Interviewer: The target is a ribbon-helix-helix protein CopG domain-containing protein from Cyanophyceae.

Target sequence: MKRDIQGKFALKNDDYRRVRSLRITDDTWKELGIASECLGMTRADYLEEMVRKDFFPRSTWENSEIHPSITRYEEEIDKLQVQILNLQKENSAAKSKTVITFFQEVVDMPAIRDHILFELKLGRQASGYRAAKKALNRLIAELKRMAETLD

Starting minibinder sequence: LMRLIMNYMDLIFALAAGDIRAQKSALSAVKSTVRQLEREARSEREKRSVALNKEFAADLEELVRSMDAQ

The two are predicted to dock like this:
């Protein structure tokens, strides 16, 4: 609350809100704080918004349909989480295939090999040059073979 | 398998770029991936493939050392 010029407190949002006392667990208080902070509002503002928009489930102790409604939301959240994980796996695999296909079709691997060998600054007859050429040729062959396995 | 392909691709490009830090990072990733495959290998074909990739990783490590010596 802010003080006005006359020393009276001005209420936020024009509506008067009474102080209420609630007994809730520390974990619940913390989760409420996290949720409200993500939306840039106080816990009190968050709770009033949730009630105003009728987002809280309504249940009666005699009506099991309300309990199935809550369970349905939990089941849908779990289903969506599994679906997101599966889509993330598919997306990652598709991106990897695209990158590999691009390398096979566009990248001149023999030219890259020759550039690397040139940068070693060794004679072609040196054992180090021959070992490097053998390793690079095998690397190129393995990349080609593994990419074909993905198809 | 796909992870190993990506590790090998990272390595060949790091070699081409002359980026020794990236080369060492990619080589470490290769070694880590091969170690994981060794833990998962069950058939003799799979075990032979792991052995060949371990030998290959050693050859690649020698190549990275040669590049680093420049």

All structures and binding effects here are computed, not measured.

Binder Met6, in helix 1, rests against the target's Ser96 and Ile100. Would Met6→His make the binder better?

Designer: Probably not; predicted binding looks unchanged. Histidine hydrogen-bonds to target Ser96 but leaves Ile100, and binder Met9 loses some packing. The polar gain may simply offset the hydrophobic loss.

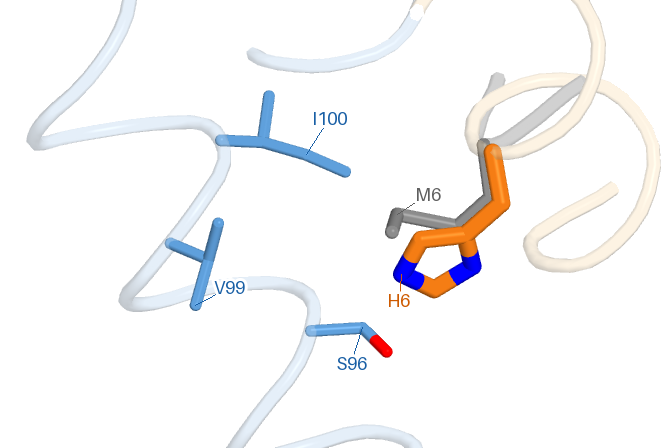
Met6→His near target Ser96, Val99 and Ile100, with the old side chain gray, the new one orange and target residues blue. These views use one predicted model apiece and draw its polar contacts as dashes; a bond that most other predictions lack is treated as absent in the text.

Interviewer: Binder Met67, in helix 3, touches target Ile116 and Leu120. Can I order Met67→Thr without worrying about losing binding?

Designer: Yes, binding is expected to hold steady. The shorter threonine keeps target Leu120 but no longer reaches Ile116, which suggests that this contact is dispensable.

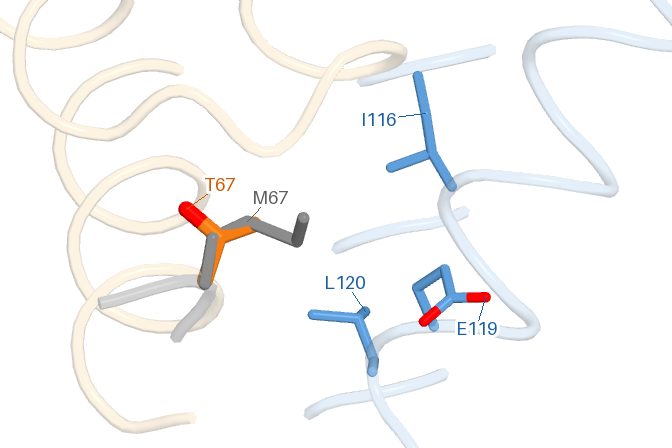
Met67→Thr beside target Ile116, Glu119 and Leu120.

Interviewer: Binder Leu15, in helix 1, lies against target Ile116. Would you expect Leu15→His to loosen the binder's hold?

Designer: Yes, the predicted hold loosens sharply, so the starting design remains the current lead. The variant cannot be placed reliably on the target, leaving its contacts unknown. A plausible reason is the cost of burying a polar imidazole against a hydrophobic surface without hydrogen-bond partners.

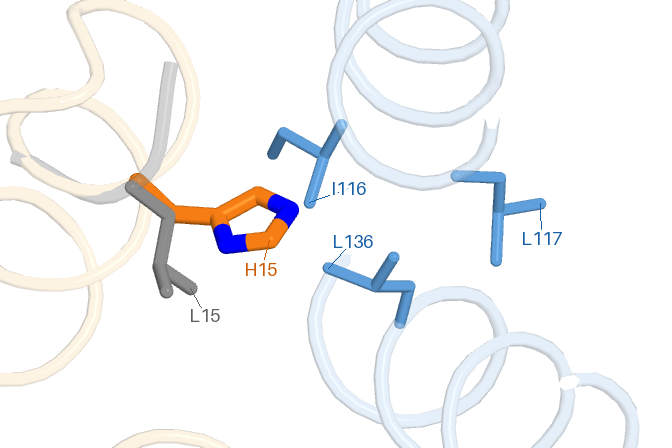
Leu15→His laid onto the earlier design's pose, with target Ile116, Leu117 and Leu136.

Interviewer: Binder Met9, in helix 1, meets target Val99, Ile100, Phe103 and Leu143. Does binding get worse or better with Met9→Ile?

Designer: Most likely neither, by the prediction. Isoleucine keeps all those partners except Val99, which binder Met6 picks up. One hydrophobic side chain seems to stand in for another, with small shifts nearby.

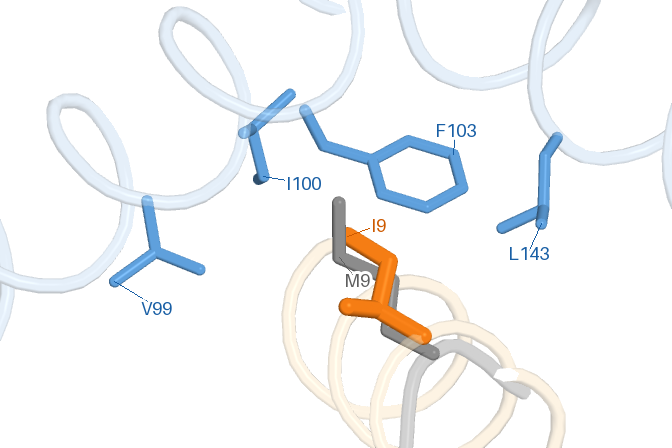
Met9→Ile among target Val99, Ile100, Phe103 and Leu143.

Interviewer: Binder Phe56, in helix 3, sits on target Ala135, Arg138 and Leu139. How does the Phe56→Leu variant bind compared with the current lead?

Designer: It is predicted to bind far more tightly, and it becomes the current lead. Leucine keeps target Arg138 and Leu139 and trades Ala135 for Glu142. Binder Asn53 gains a hydrogen bond to that glutamate, while a backbone hydrogen bond between binder Leu52 and target Arg138 disappears. The smaller side chain may let helix 3 settle more comfortably against the target.

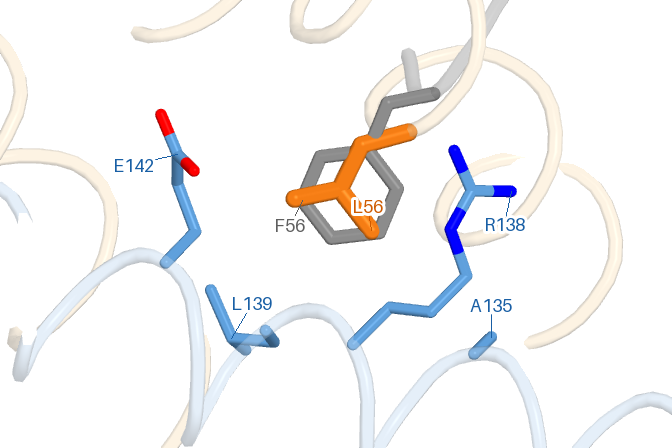
Phe56→Leu with target Ala135, Arg138, Leu139 and Glu142.

Interviewer: With Leu56 carried forward, binder Leu52 in helix 3 only grazes target Arg138. Can I order Leu52→Arg without losing binding?

Designer: Yes, modelled binding stays level. Arginine forms a salt bridge with target Glu142 but also lies against the positively charged Arg145, so attraction and repulsion may cancel.

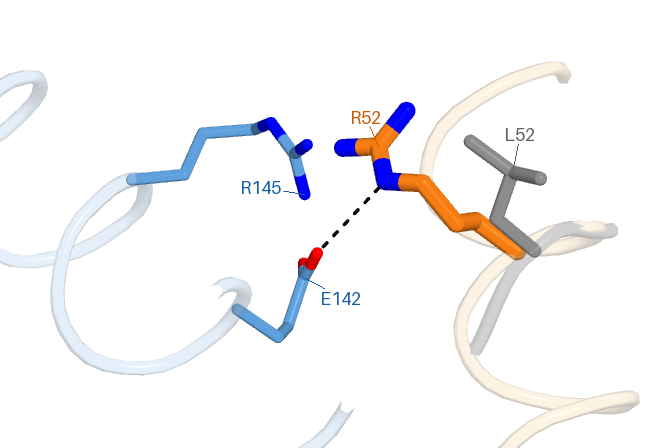
Leu52→Arg near target Glu142 and Arg145.

Interviewer: Binder Ala16, in helix 1, touches target Ile116 and makes a backbone hydrogen bond to His115. Would Ala16→Glu loosen the hold?

Designer: No, the computed hold is unchanged. Glutamate leans on target Ile112 and His115 instead of Ile116. The backbone hydrogen bond survives, which may be why the substitution is tolerated.

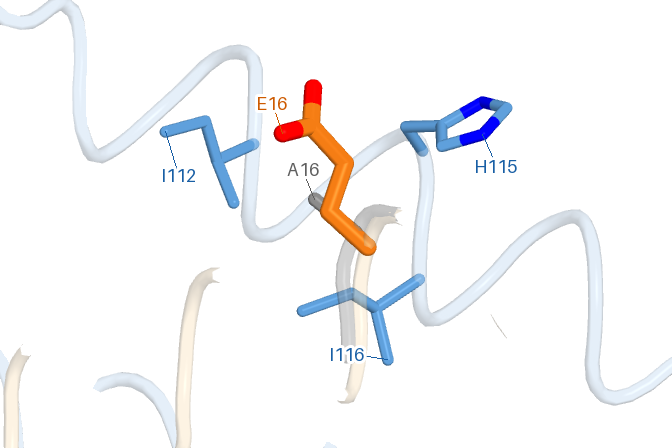
Ala16→Glu beside target Ile112, His115 and Ile116.

Interviewer: Binder Arg21, in helix 2, has no lasting contact with the target. Is binding worse or better with Arg21→Lys?

Designer: Neither is expected. Lysine makes no lasting contact either, and keeping the same charge away from the interface presumably changes little.

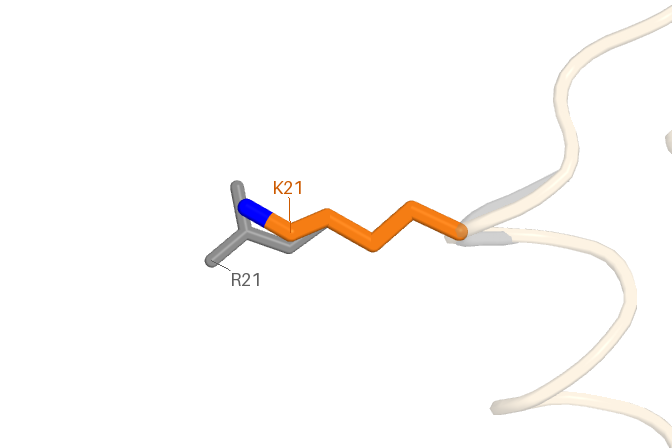
Arg21→Lys, with no target residue close enough to be drawn.

Interviewer: Binder Leu1, in the N-terminal loop, touches target Met146, Thr149 and Leu150. Describe how Leu1→Ser compares with the current lead.

Designer: It binds more tightly in the prediction and becomes the current lead. Serine makes no steady target contact, and binder Arg45 comes near the like-charged target Arg145, so the contacts don't explain the gain. Serine often caps the start of a helix, but that is only a possibility here.

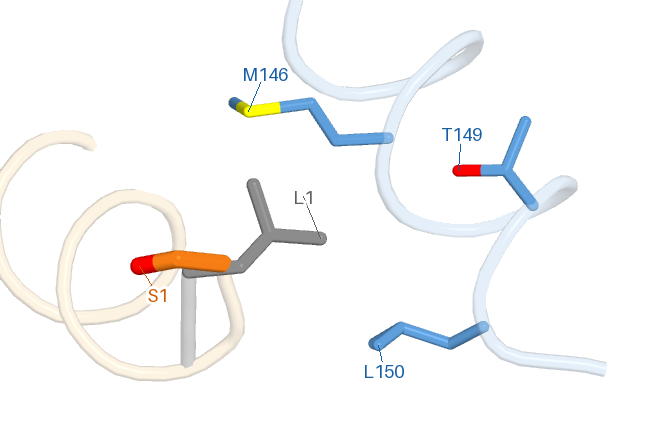
Leu1→Ser with target Met146, Thr149 and Leu150.

Interviewer: The current lead now carries Ser1 and Leu56. Its C-terminal Gln70 touches target Leu120 and hydrogen-bonds to that residue's backbone. Would Gln70→Asn make the binder better?

Designer: Probably not; the prediction is about the same. Asparagine hydrogen-bonds to the backbones of target Glu119 and Leu120. At a chain end, where water likely competes, an extra bond may be worth little.

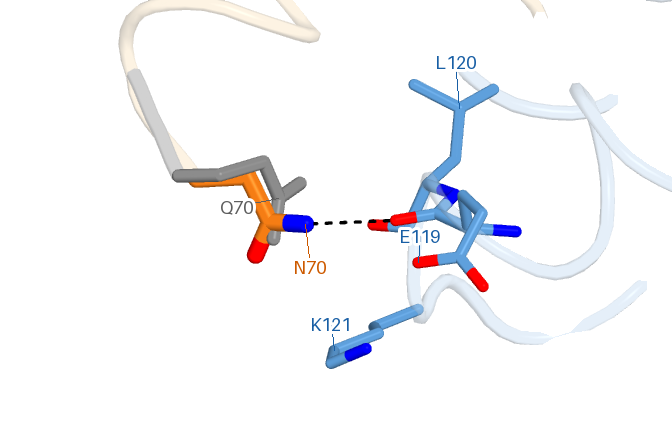
Gln70→Asn near target Glu119, Leu120 and Lys121.

Interviewer: Binder Leu15 still rests on target Ile116. Can I order Leu15→Phe without worrying about binding?

Designer: Yes, predicted binding holds steady. Phenylalanine keeps that contact, and binder Leu60 reaches target Ala135. Since a large ring fits, histidine's trouble looks more like polarity than bulk.

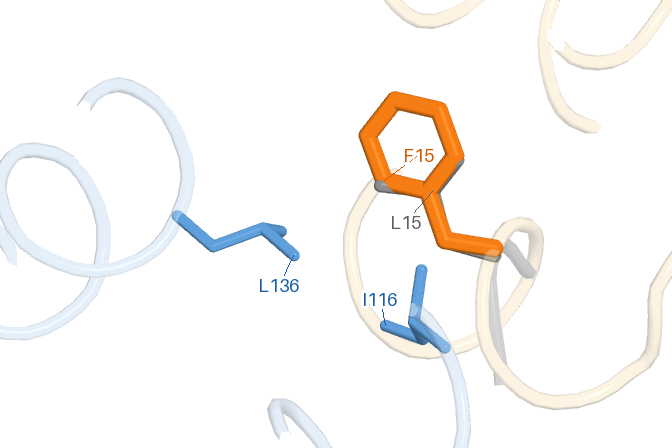
Leu15→Phe beside target Ile116 and Leu136.

Interviewer: Binder Met2, at the start of helix 1, contacts target Ser96 and Ile100. Would you expect Met2→Asn to loosen the hold?

Designer: No, the modelled hold is much the same. Asparagine stays on target Ser96 and gives up Ile100, suggesting that this edge position doesn't need a long hydrophobic side chain.

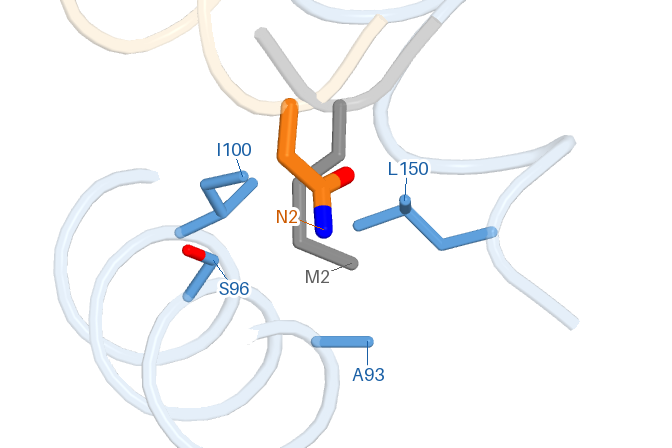
Met2→Asn with target Ala93, Ser96, Ile100 and Leu150.

Interviewer: Binder Ile5, in helix 1, touches target Ile100 and Met146. Can you tell me whether binding gets worse or better with Ile5→Phe?

Designer: Better, according to the prediction, and this step gives a new current lead. The ring leaves target Ile100, keeps Met146 and adds Val99, Phe103, Leu143, Ala147 and Leu150. It appears to fill a hydrophobic pocket between target helices that isoleucine only partly occupies.

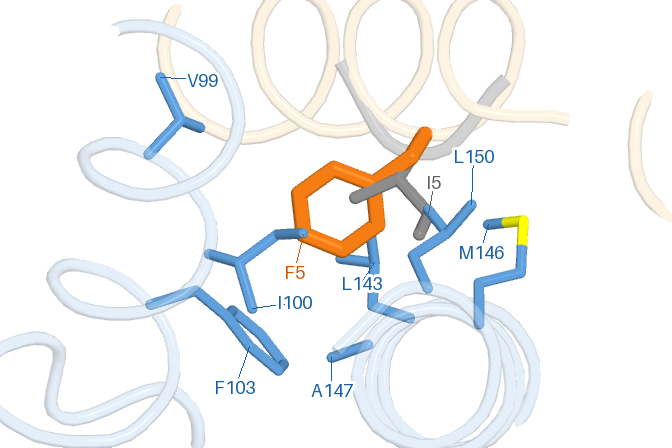
Ile5→Phe among target Val99, Ile100, Phe103, Leu143, Met146, Ala147 and Leu150.

Interviewer: With Phe5 also carried forward, binder Asn53 in helix 3 hydrogen-bonds to target Glu142. How does Asn53→Arg compare with the current lead?

Designer: It is predicted to bind about equally well. Arginine makes a salt bridge with target Glu142 but approaches Arg145, and binder Leu56 loses its contact with the glutamate. As at binder position 52, the neighboring positive charge may cancel the benefit.

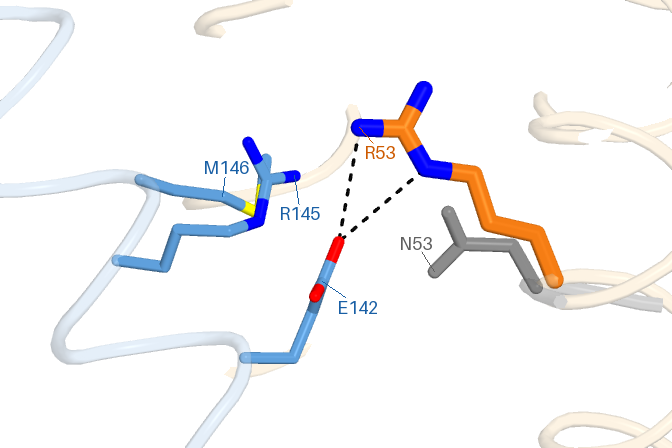
Asn53→Arg near target Glu142, Arg145 and Met146.

Interviewer: Binder Leu63, in helix 3, nestles against target Leu120, Ala132 and Leu136. Would Leu63→Thr improve the binder?

Designer: Probably not; computed binding looks unchanged. Threonine retains only target Ala132, while binder Leu60 gains Ala135, perhaps making up for some of the lost packing.

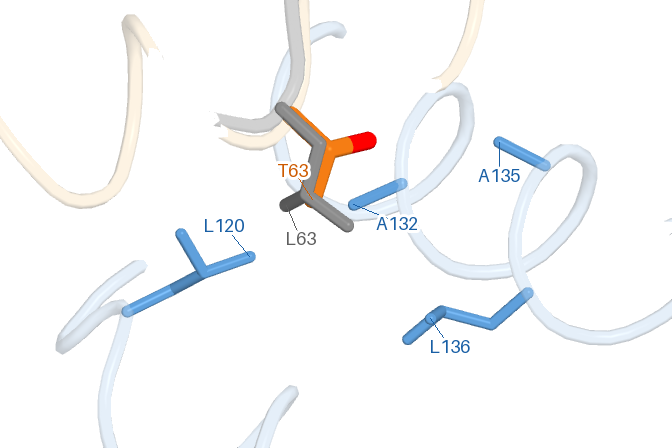
Leu63→Thr with target Leu120, Ala132, Ala135 and Leu136.

Interviewer: Back at binder Leu15, against target Ile116, can I order Leu15→Tyr without losing binding?

Designer: Yes, binding is expected to hold. Tyrosine touches target Ile116 and Leu136, though binder Met67 slips off target Leu120. Its largely hydrophobic ring seems to serve as leucine and phenylalanine do, despite the hydroxyl.

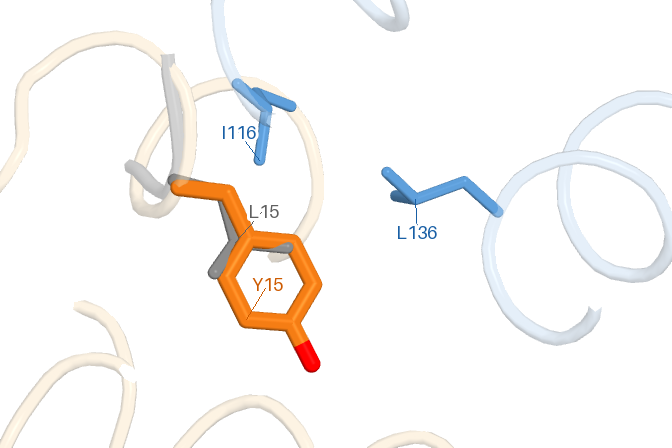
Leu15→Tyr beside target Ile116 and Leu136.

Interviewer: Binder Ser66, in helix 3, just brushes target Leu120. Would Ser66→Ile loosen the hold?

Designer: No, the predicted hold stays about the same. Isoleucine meets target Gly128, and binder Leu63 shifts from target Leu120 to Ala135. The packing seems to be redistributed without a net benefit.

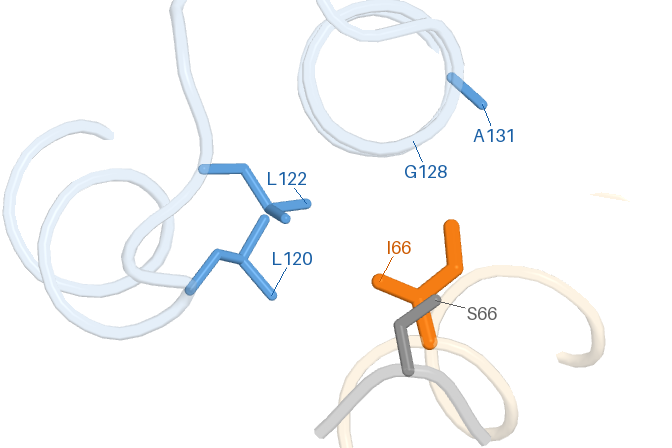
Ser66→Ile near target Leu120, Leu122, Gly128 and Ala131.

Interviewer: Which design comes out best overall?

Designer: The one carrying Leu1→Ser/Ile5→Phe/Phe56→Leu. It is predicted to bind far better than the start, and its interface is modelled with confidence.

Its sequence: SMRLFMNYMDLIFALAAGDIRAQKSALSAVKSTVRQLEREARSEREKRSVALNKELAADLEELVRSMDAQ

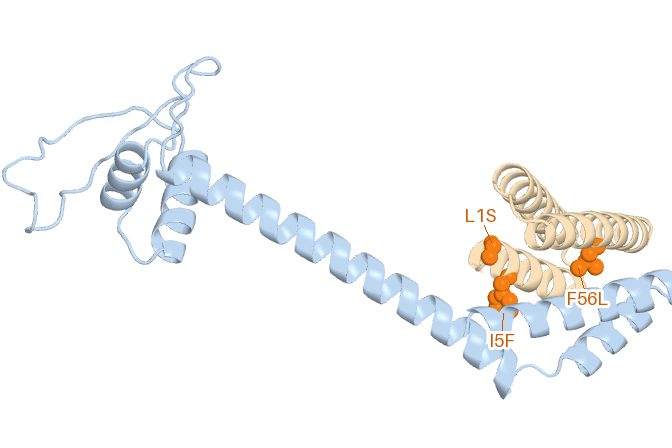
The whole final complex, with the target pale blue, the binder pale orange and the side chains of Leu1→Ser/Ile5→Phe/Phe56→Leu as orange spheres.

Interviewer: What does this target want from a binder?

Designer: The predictions favor a hydrophobic face on helix 1, where binder Phe5, Tyr8, Met9, Ile12 and Phe13 cover a surface that includes target Phe103, Met109, Ile112, Leu139, Leu143 and Met146. On the binder, position 5 does better with phenylalanine than isoleucine, position 9 accepts methionine or isoleucine, and position 15 takes leucine, phenylalanine or tyrosine. Serine is preferred to leucine at position 1, for reasons that remain unclear.

On helix 3, they favor leucine at position 56, flanked by polar contacts: binder Asn53 hydrogen-bonds to target Glu142, and binder Glu55 and Asp59 form salt bridges with target Arg138, although no step tests those two acids. Binder positions 2, 6, 16, 63, 66, 67 and 70 each tolerate the single substitution tried.

The predictions argue against histidine at binder position 15 and phenylalanine at 56. They also give no reward for arginine at 52 or 53, where a salt bridge to target Glu142 brings the added charge close to target Arg145.